# Side-chain swaps in a minibinder against a bacterial mRNA interferase

The target was a bacterial mRNA interferase, possibly a single domain of it: MKRGEVWWINFDPSVGGEIKKKRPAVIISNDAANKYLNRVQVVPLTCKTERVYPSEALVTFRGKQSKAMADQLTTVSKLRLINRGGRLTDAEMRQVERAAKVQLDLI

The starting design was a 78-residue minibinder: GMSQAELAKLHNRIITDYFIKKEGPISDAELAEAVRKQRIIAAGATPELKRRIREDLREMADMSPENADNIEKLIALL

In silico complex, binder last:
Amino acid sequence: MKRGEVWWINFDPSVGGEIKKKRPAVIISNDAANKYLNRVQVVPLTCKTERVYPSEALVTFRGKQSKAMADQLTTVSKLRLINRGGRLTDAEMRQVERAAKVQLDLI
Amino acid sequence: GMSQAELAKLHNRIITDYFIKKEGPISDAELAEAVRKQRIIAAGATPELKRRIREDLREMADMSPENADNIEKLIALL
Repeated sequence: MKRGEVWWINFDPSVGGEIKKKRPAVIISNDAANKYLNRVQVVPLTCKTERVYPSEALVTFRGKQSKAMADQLTTVSKLRLINRGGRLTDAEMRQVERAAKVQLDLI
Repeated sequence: GMSQAELAKLHNRIITDYFIKKEGPISDAELAEAVRKQRIIAAGATPELKRRIREDLREMADMSPENADNIEKLIALL
């Protein structure tokens, strides 16, 4: 698990018998943390790209335009990571970083 | 049969085993396996569970375009 990789993640344990939401998300946590901790910080992706707010970034996932929603930045246990689905380009990661800085009011 | 909870679990296994854990489009043999499981779901699921499964499959097709045609075949069985 490396920064910039996109993983399928099980975000929501449904109340018994319900459909479990699986979504791609990009790992934004640093690789030292990714190596040694039992958790990572991720930014979820969506295929809904009609509007792109300042805390969001356009990316390509599996050949389709998506957006990374840094306003939904969250910590997930590594146990929720299902399978690696890809890796963002360096240019895309810079845009995800910019969006995260906007969301978190950082320089 | 299977309870609605068991059918939802079977659906979750279809998504994970065929459309997340596989690289690239699934094979014809894997599609046949998924179809067999989908027919079990179609026979037993309530209209409400079918609606939720269709929505989940459509979201997966958006995120996995290499399997979009195969996923539409599964939706059509419901």

Every structure and outcome here came from computed predictions, not from measurements.

1. The first mutant was D56L+D62E+E66Q. In the starting design, our first incumbent, binder D56 lay against target I19, D62 touched target C47, and E66 formed a salt bridge with target R62. Once these swaps were made, the predicted interaction was weakened. The mutant could not be placed reliably on the target, so no contacts explained the loss.

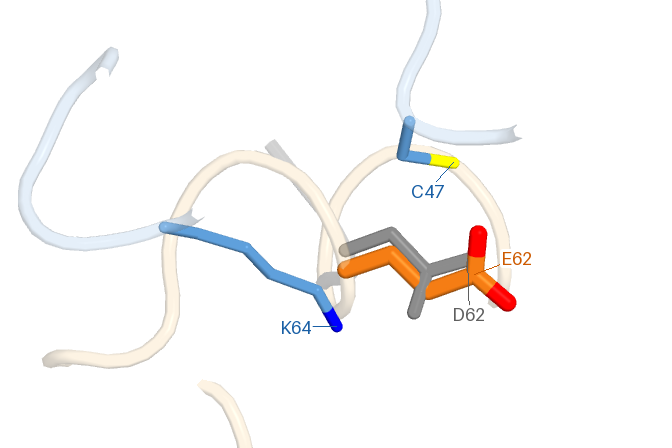
D62E near target C47 and K64, with the old side chain gray, the new one orange and the target's residues blue. Throughout, dashed lines are the polar contacts of just the one model drawn; some don't hold up in repeat predictions, and the text doesn't count them.

2. Next came I20L+R52V+M63L. Binder I20 rested on target W8, K22 and I82, R52 paired with target E18 and touched I19, and M63 covered target W8, P24 and C47. Predicted binding strength was far lower than for the incumbent. No dependable pose emerged, and with several interface positions altered together, none could be singled out.

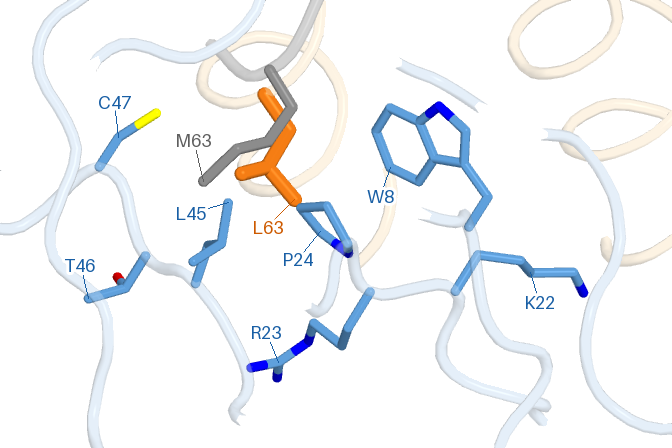
M63L with the surrounding target residues, including W8, P24 and C47.

3. M63W changed only the methionine that lay on target W8, P24 and C47. The predicted outcome was a gain of affinity, and this mutant became the incumbent. The tryptophan kept those partners and also reached target L45, T46, F61 and S66, so its broad ring probably filled a largely nonpolar patch that methionine had only partly covered. Elsewhere, binder I53 met target I19, and target R62 traded its salt bridge to binder E66 for hydrogen bonds to the backbone of binder F19 and I20.

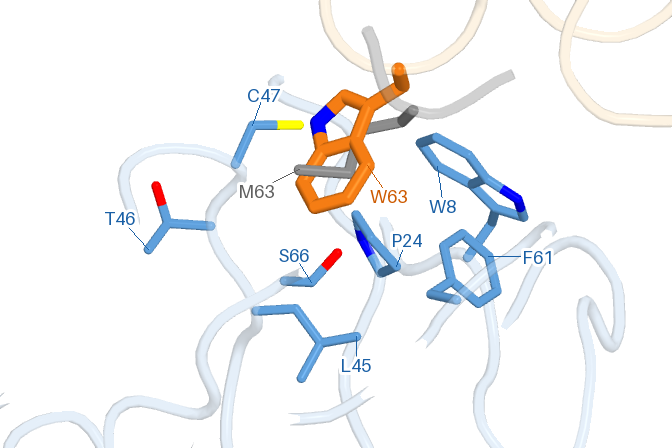
M63W among target W8, P24, L45, T46, C47, F61 and S66.

4. N12D+D56S replaced an asparagine in the binder's first helix, then hydrogen-bonded to target K22, and an aspartate in its third helix, lying against target I19. After these swaps, the binder showed a predicted gain in affinity, and both were carried forward. D12 formed a salt bridge with target K22, while S56 only grazed target I19. Pairing a charge with the lysine may have helped, as may removing one from beside the isoleucine.

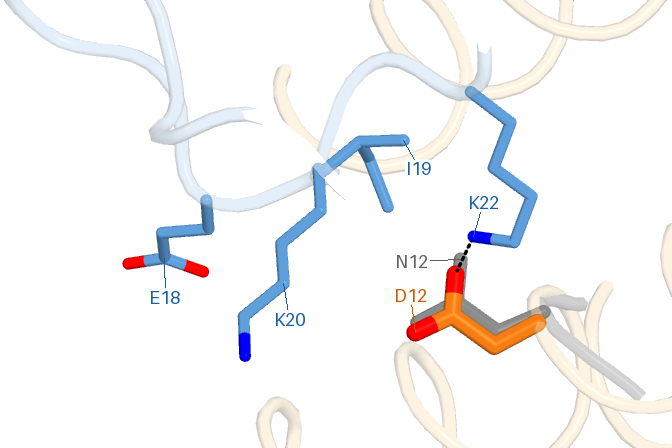
N12D beside target E18, I19, K20 and K22.

5. The binder was then changed by K22W+S56L+E59D. Its own K22 skimmed target R62, S56 grazed target I19, and E59 made a salt bridge with target K21. The modelled outcome for binding was a decline. The W22 backbone bonded to target R62, L56 settled against target I19 and K21, and D59 kept the salt bridge. However, binder I20 lost its backbone bond to target R62 and binder K21 left target N83, which may have outweighed the additions.

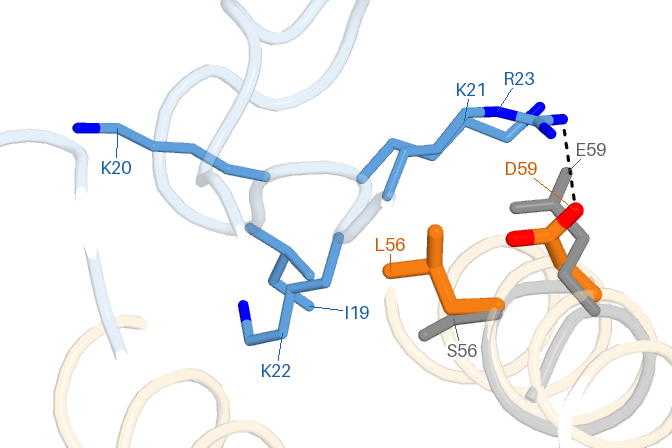
E59D and S56L along the target stretch from I19 to R23.

6. H11N+L49R+P65I altered binder H11 and L49, both against target I19, and the loop residue P65, against target K64. Binding-wise, this mutant was predicted to be severely impaired. N11 and I65 hardly reached their former partners, and R49 turned to a salt bridge with target E18. That new charge pair apparently could not make up for looser packing around target I19 and K64.

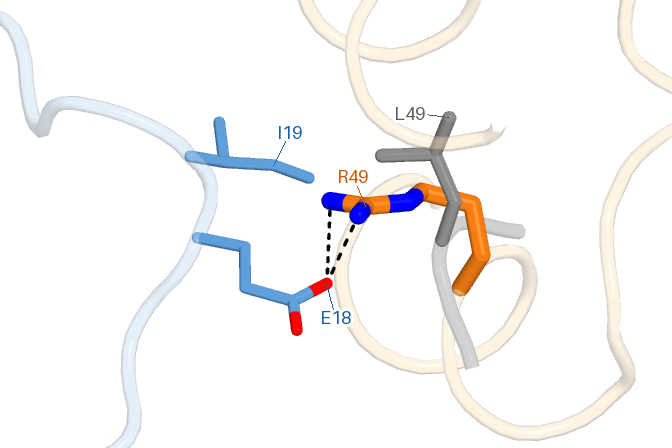
L49R beside target E18 and I19.

7. E23P+R52Q replaced binder E23, which formed a salt bridge with target R62, and R52, which lay over target G17 and I19. Once the swaps were made, the computed interaction was about the same, and the incumbent stayed. P23 had no lasting target contact, while Q52 kept the packing and hydrogen-bonded to the backbone of target E18 and I19. A loss and a gain may have cancelled, or neither mattered much.

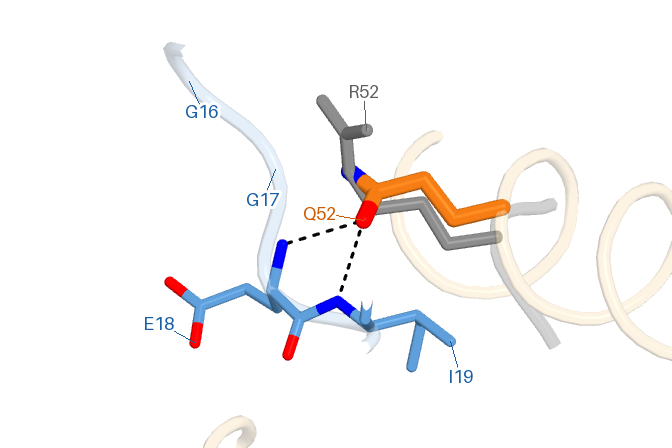
R52Q at the target loop from G16 to I19.

8. S56V+W63L changed the serine at the edge of target I19 and the tryptophan spanning target W8, P24, L45, T46, C47 and F61. Modelled binding strength fell far below the incumbent's. V56 now leaned on target I19, but L63 held only target W8 and P24. Leucine was probably too small for the patch, suggesting that hydrophobicity alone was not enough.

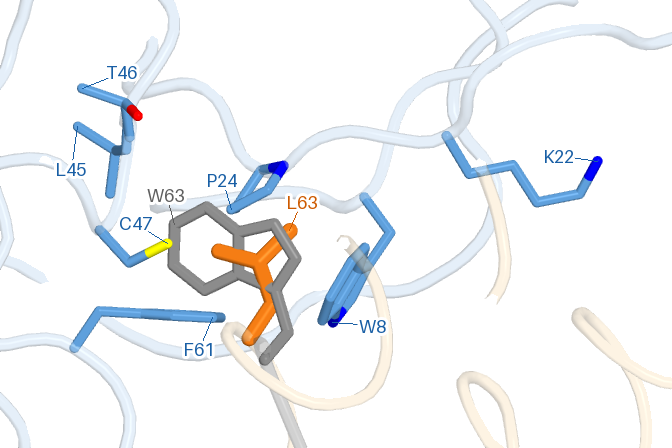
W63L with nearby target residues, including W8, P24, L45 and F61.

9. F19W+I20W put tryptophans at the end of the first helix. Both old residues bonded through their backbones to target R62, and I20 also nestled against target W8, K22 and I82. The prediction was a large loss of affinity. The binder had no reliable placement, so crowding by the adjacent rings remained only a guess.

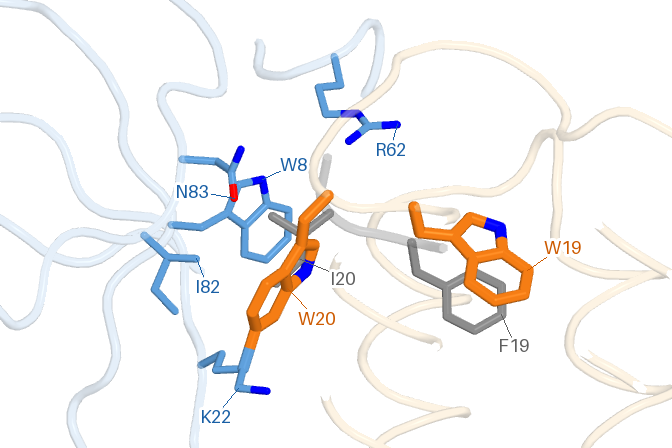
I20W and F19W near target W8, K22, R62, I82 and N83.

10. S56L+W63P+S64H replaced the serine grazing target I19, the tryptophan on the target's W8 patch, and a loop serine with no stable partner. After these swaps, the binder was expected to show a steep loss in affinity. No trustworthy pose was found. Proline removed the aromatic ring and may have distorted the helix end, although its effect was not tested alone.

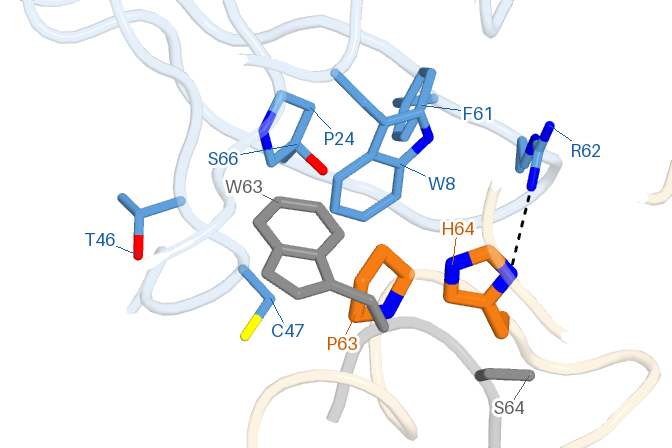
W63P and S64H near target residues including W8, C47, F61 and R62.

11. A single change was made to the binder, T16Y, at a first-helix threonine that only brushed target K22 and I82. The predicted result was a decline in binding. The tyrosine lay against target I82 and N83, but binder I20 lost the former and binder K21 the latter. The bulky ring seemed to gain its contacts at its neighbours' expense.

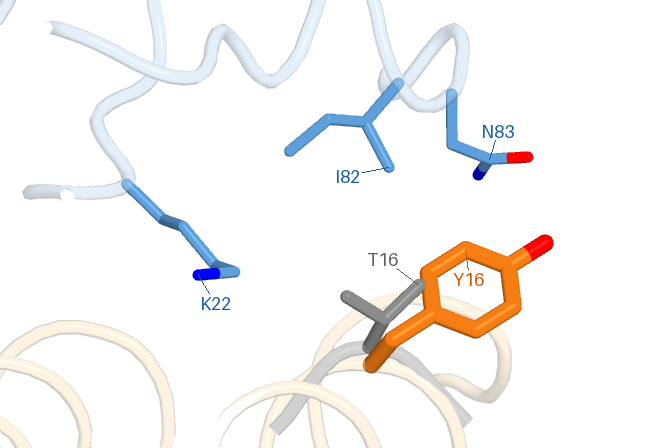
T16Y beside target K22, I82 and N83.

12. D12L+E23Y exchanged acidic binder residues that formed salt bridges, D12 with target K22 and E23 with target R62. In predicted binding, this mutant was greatly impaired. L12 touched target E18, I19 and K22, while Y23 lay on target R62 and G85 and bonded to the backbone of target R84. Losing the charge pairs probably cost more than this returned, and contacts from binder I15, I20 and K21 also lapsed.

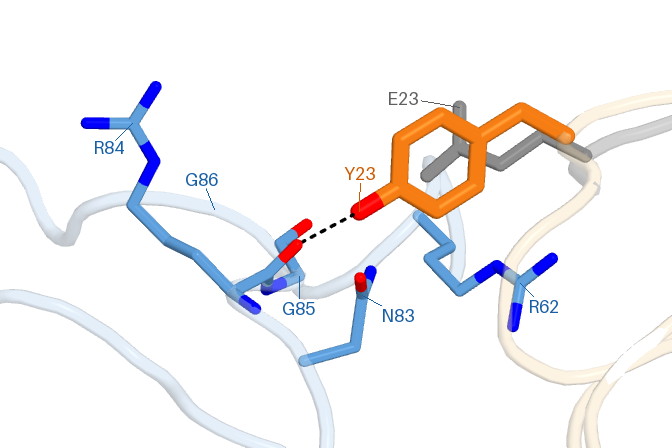
E23Y near target R62 and the stretch from N83 to G86.

13. W63E changed only the tryptophan that covered target W8, P24, L45, T46, C47 and F61. Once this swap was made, the modelled interaction was badly undermined. Glutamate still touched target W8 and P24 and hydrogen-bonded to target T46, and binder D62 gained a salt bridge with target K48. These polar contacts were apparently poor substitutes for the ring, and placing a charge on a nonpolar surface likely added a penalty.

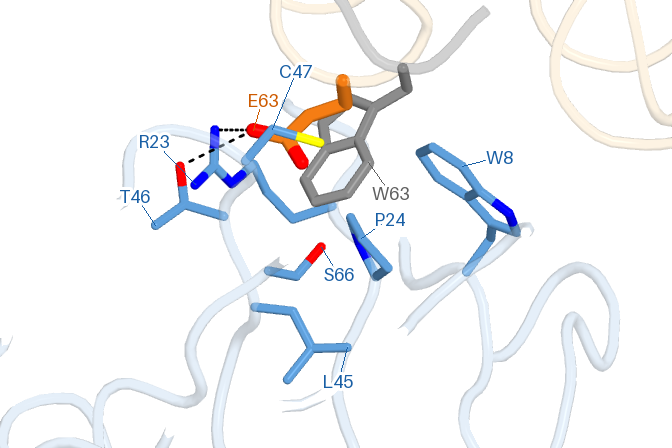
W63E among target residues including W8, P24, T46 and C47.

14. I20E replaced the isoleucine whose side chain met target W8, K22 and I82 and whose backbone bonded to target R62. Computed binding strength was lower than for the incumbent. Glutamate added a salt bridge with target K22 and a hydrogen bond to target N83, but it let go of target I82, and binder I15 slipped off target K22. Nonpolar packing seemed to be worth more here than extra polar bonds.

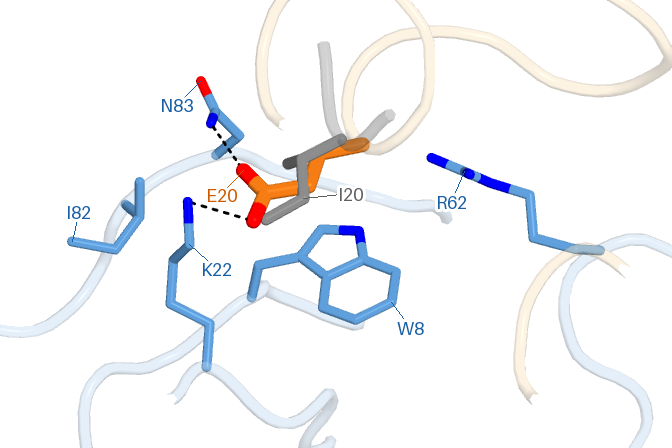
I20E with target W8, K22, R62, I82 and N83.

15. T16D+L49N+R52Q altered binder T16, just within reach of target K22 and I82, L49, against target I19, and R52, over target G17 and I19. The predicted outcome was higher affinity, making this mutant the incumbent. D16 formed a salt bridge with target K22, N49 touched target E18, and Q52 kept its packing while bonding to the backbone of target I19. Binder D12 also paired with target K20, though E59 lost target K21. Better charge matching was a plausible cause, especially as R52Q had earlier brought no net gain alongside E23P, but no swap was isolated.

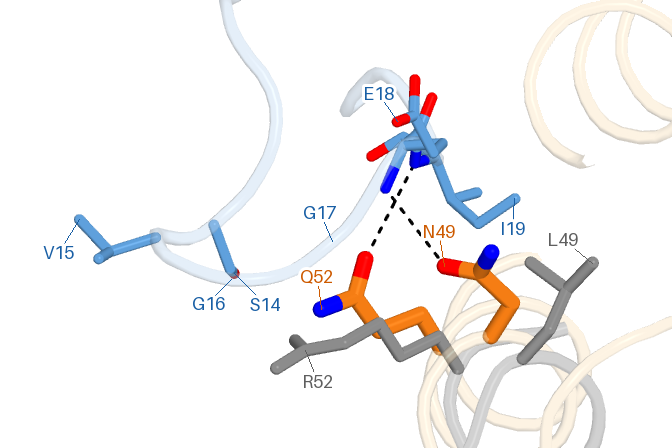
R52Q and L49N along the target stretch from S14 to I19.

16. D12W replaced the binder aspartate that now bridged target K20 and K22. After this swap, the binder showed a large predicted loss in affinity relative to the incumbent. Tryptophan lay against both lysines but could not pair with their charges, and contacts from binder I15, K21 and N49 fell away. As with D12L, the missing negative charge was a likely cause, perhaps compounded by bulk.

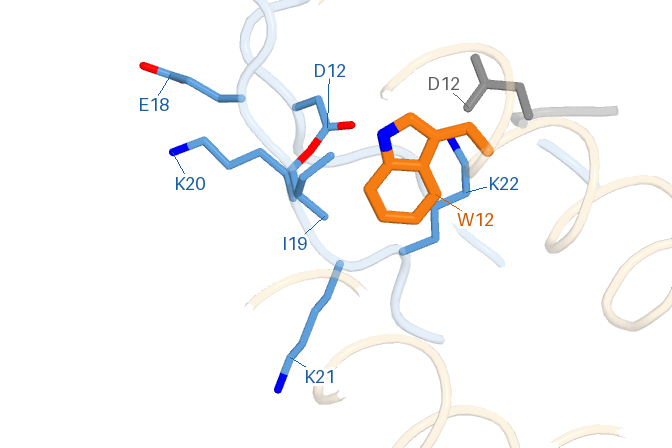
The binder swap D12W near target residues including E18, I19, K20 and K22.

17. The binder next received E48H+W63T. E48 had no lasting target partner, whereas W63 spread across target W8, P24, L45, T46, C47, F61 and S66. The computed outcome for binding was a sharp decline. H48 likewise found no partner and T63 retained only target W8, so uncovering the patch was the likelier explanation.

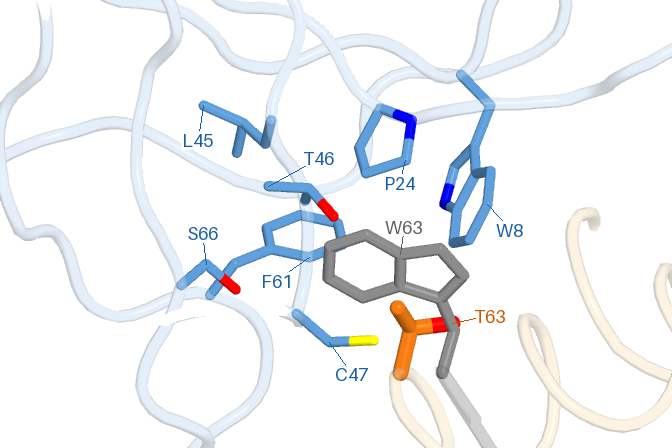
W63T among target W8, P24, L45, T46, C47, F61 and S66.

18. A8W+W63K changed a first-helix alanine resting on target E18 and the tryptophan on the target's W8 patch. Binding-wise, the mutant was predicted to be heavily impaired. Its position on the target was uncertain, so new contacts could not be read. A charged lysine plausibly suited the patch poorly, though the added bulk at position 8 may also have hurt.

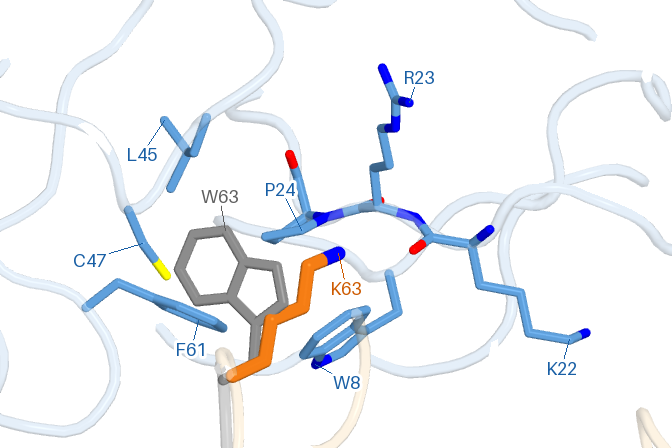
W63K, with the mutant laid onto the incumbent's pose, near target residues including W8, P24 and F61.

19. I53L+S56V changed third-helix residues facing target I19, with I53 firmly against it and S56 scarcely touching. Once these swaps were made, the predicted interaction was weakened. L53 still met target I19, V56 only skimmed target I19, K20 and K21, and binder N49 lost target E18. Such small shifts did not clearly explain the result.

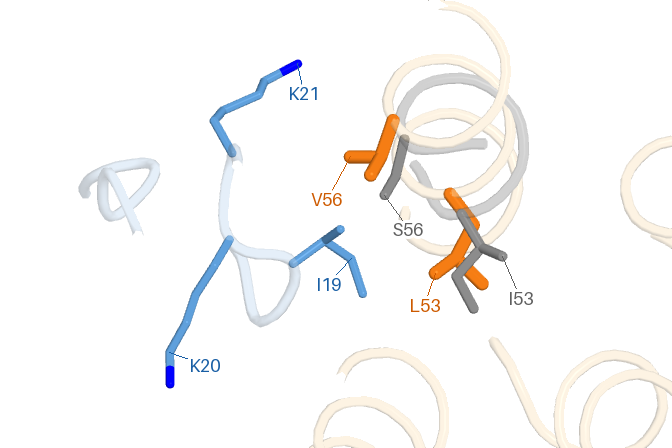
I53L and S56V beside target I19, K20 and K21.

The best design overall was mutant 15, which carried N12D+T16D+L49N+R52Q+D56S+M63W and was predicted to bind far better than the start, with a confidently modelled interface.

Its sequence was: GMSQAELAKLHDRIIDDYFIKKEGPISDAELAEAVRKQRIIAAGATPENKRQIRESLREMADWSPENADNIEKLIALL

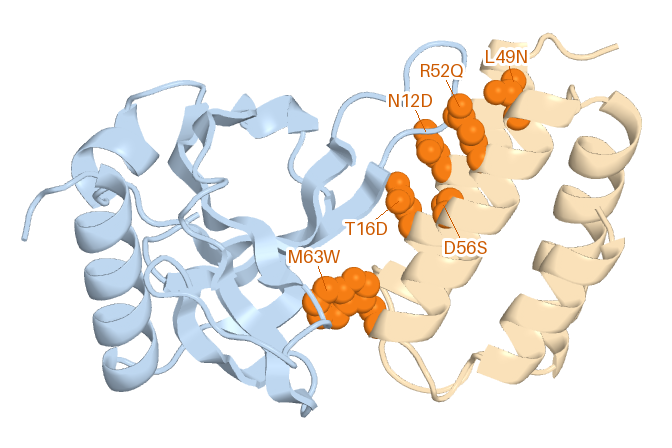
The whole final complex, with the target pale blue, the binder pale orange and the side chains that differ from the start as orange spheres.

What did this target want from a binder? Most clearly, the predictions favored tryptophan at binder position 63, covering the patch around target W8, P24, C47 and F61. Introducing it alone helped, and every mutant that removed it fared far worse. Binder M60 and I20 also packed around target W8, and isoleucine at position 20 was preferred to glutamate.

The predictions also favored negative charge facing target K20 and K22. Aspartate at binder position 12 had the firmest support, while aspartate at 16 arrived as part of a group. Along the target loop from G17 to I19, the favored design combined packing by I53 with polar N49, a backbone hydrogen bond from Q52 and a small S56, although none of these was tested alone.

The predictions disfavored smaller or charged residues at binder position 63, nonpolar ones at 12, and bulky aromatics at 16 or at 19 and 20 together. Leucine or valine at 56 appeared only in losing mutants, always alongside other swaps. New contacts were no guarantee of progress, since several mutants gained them while giving up existing packing or charge pairs and were predicted to bind less well.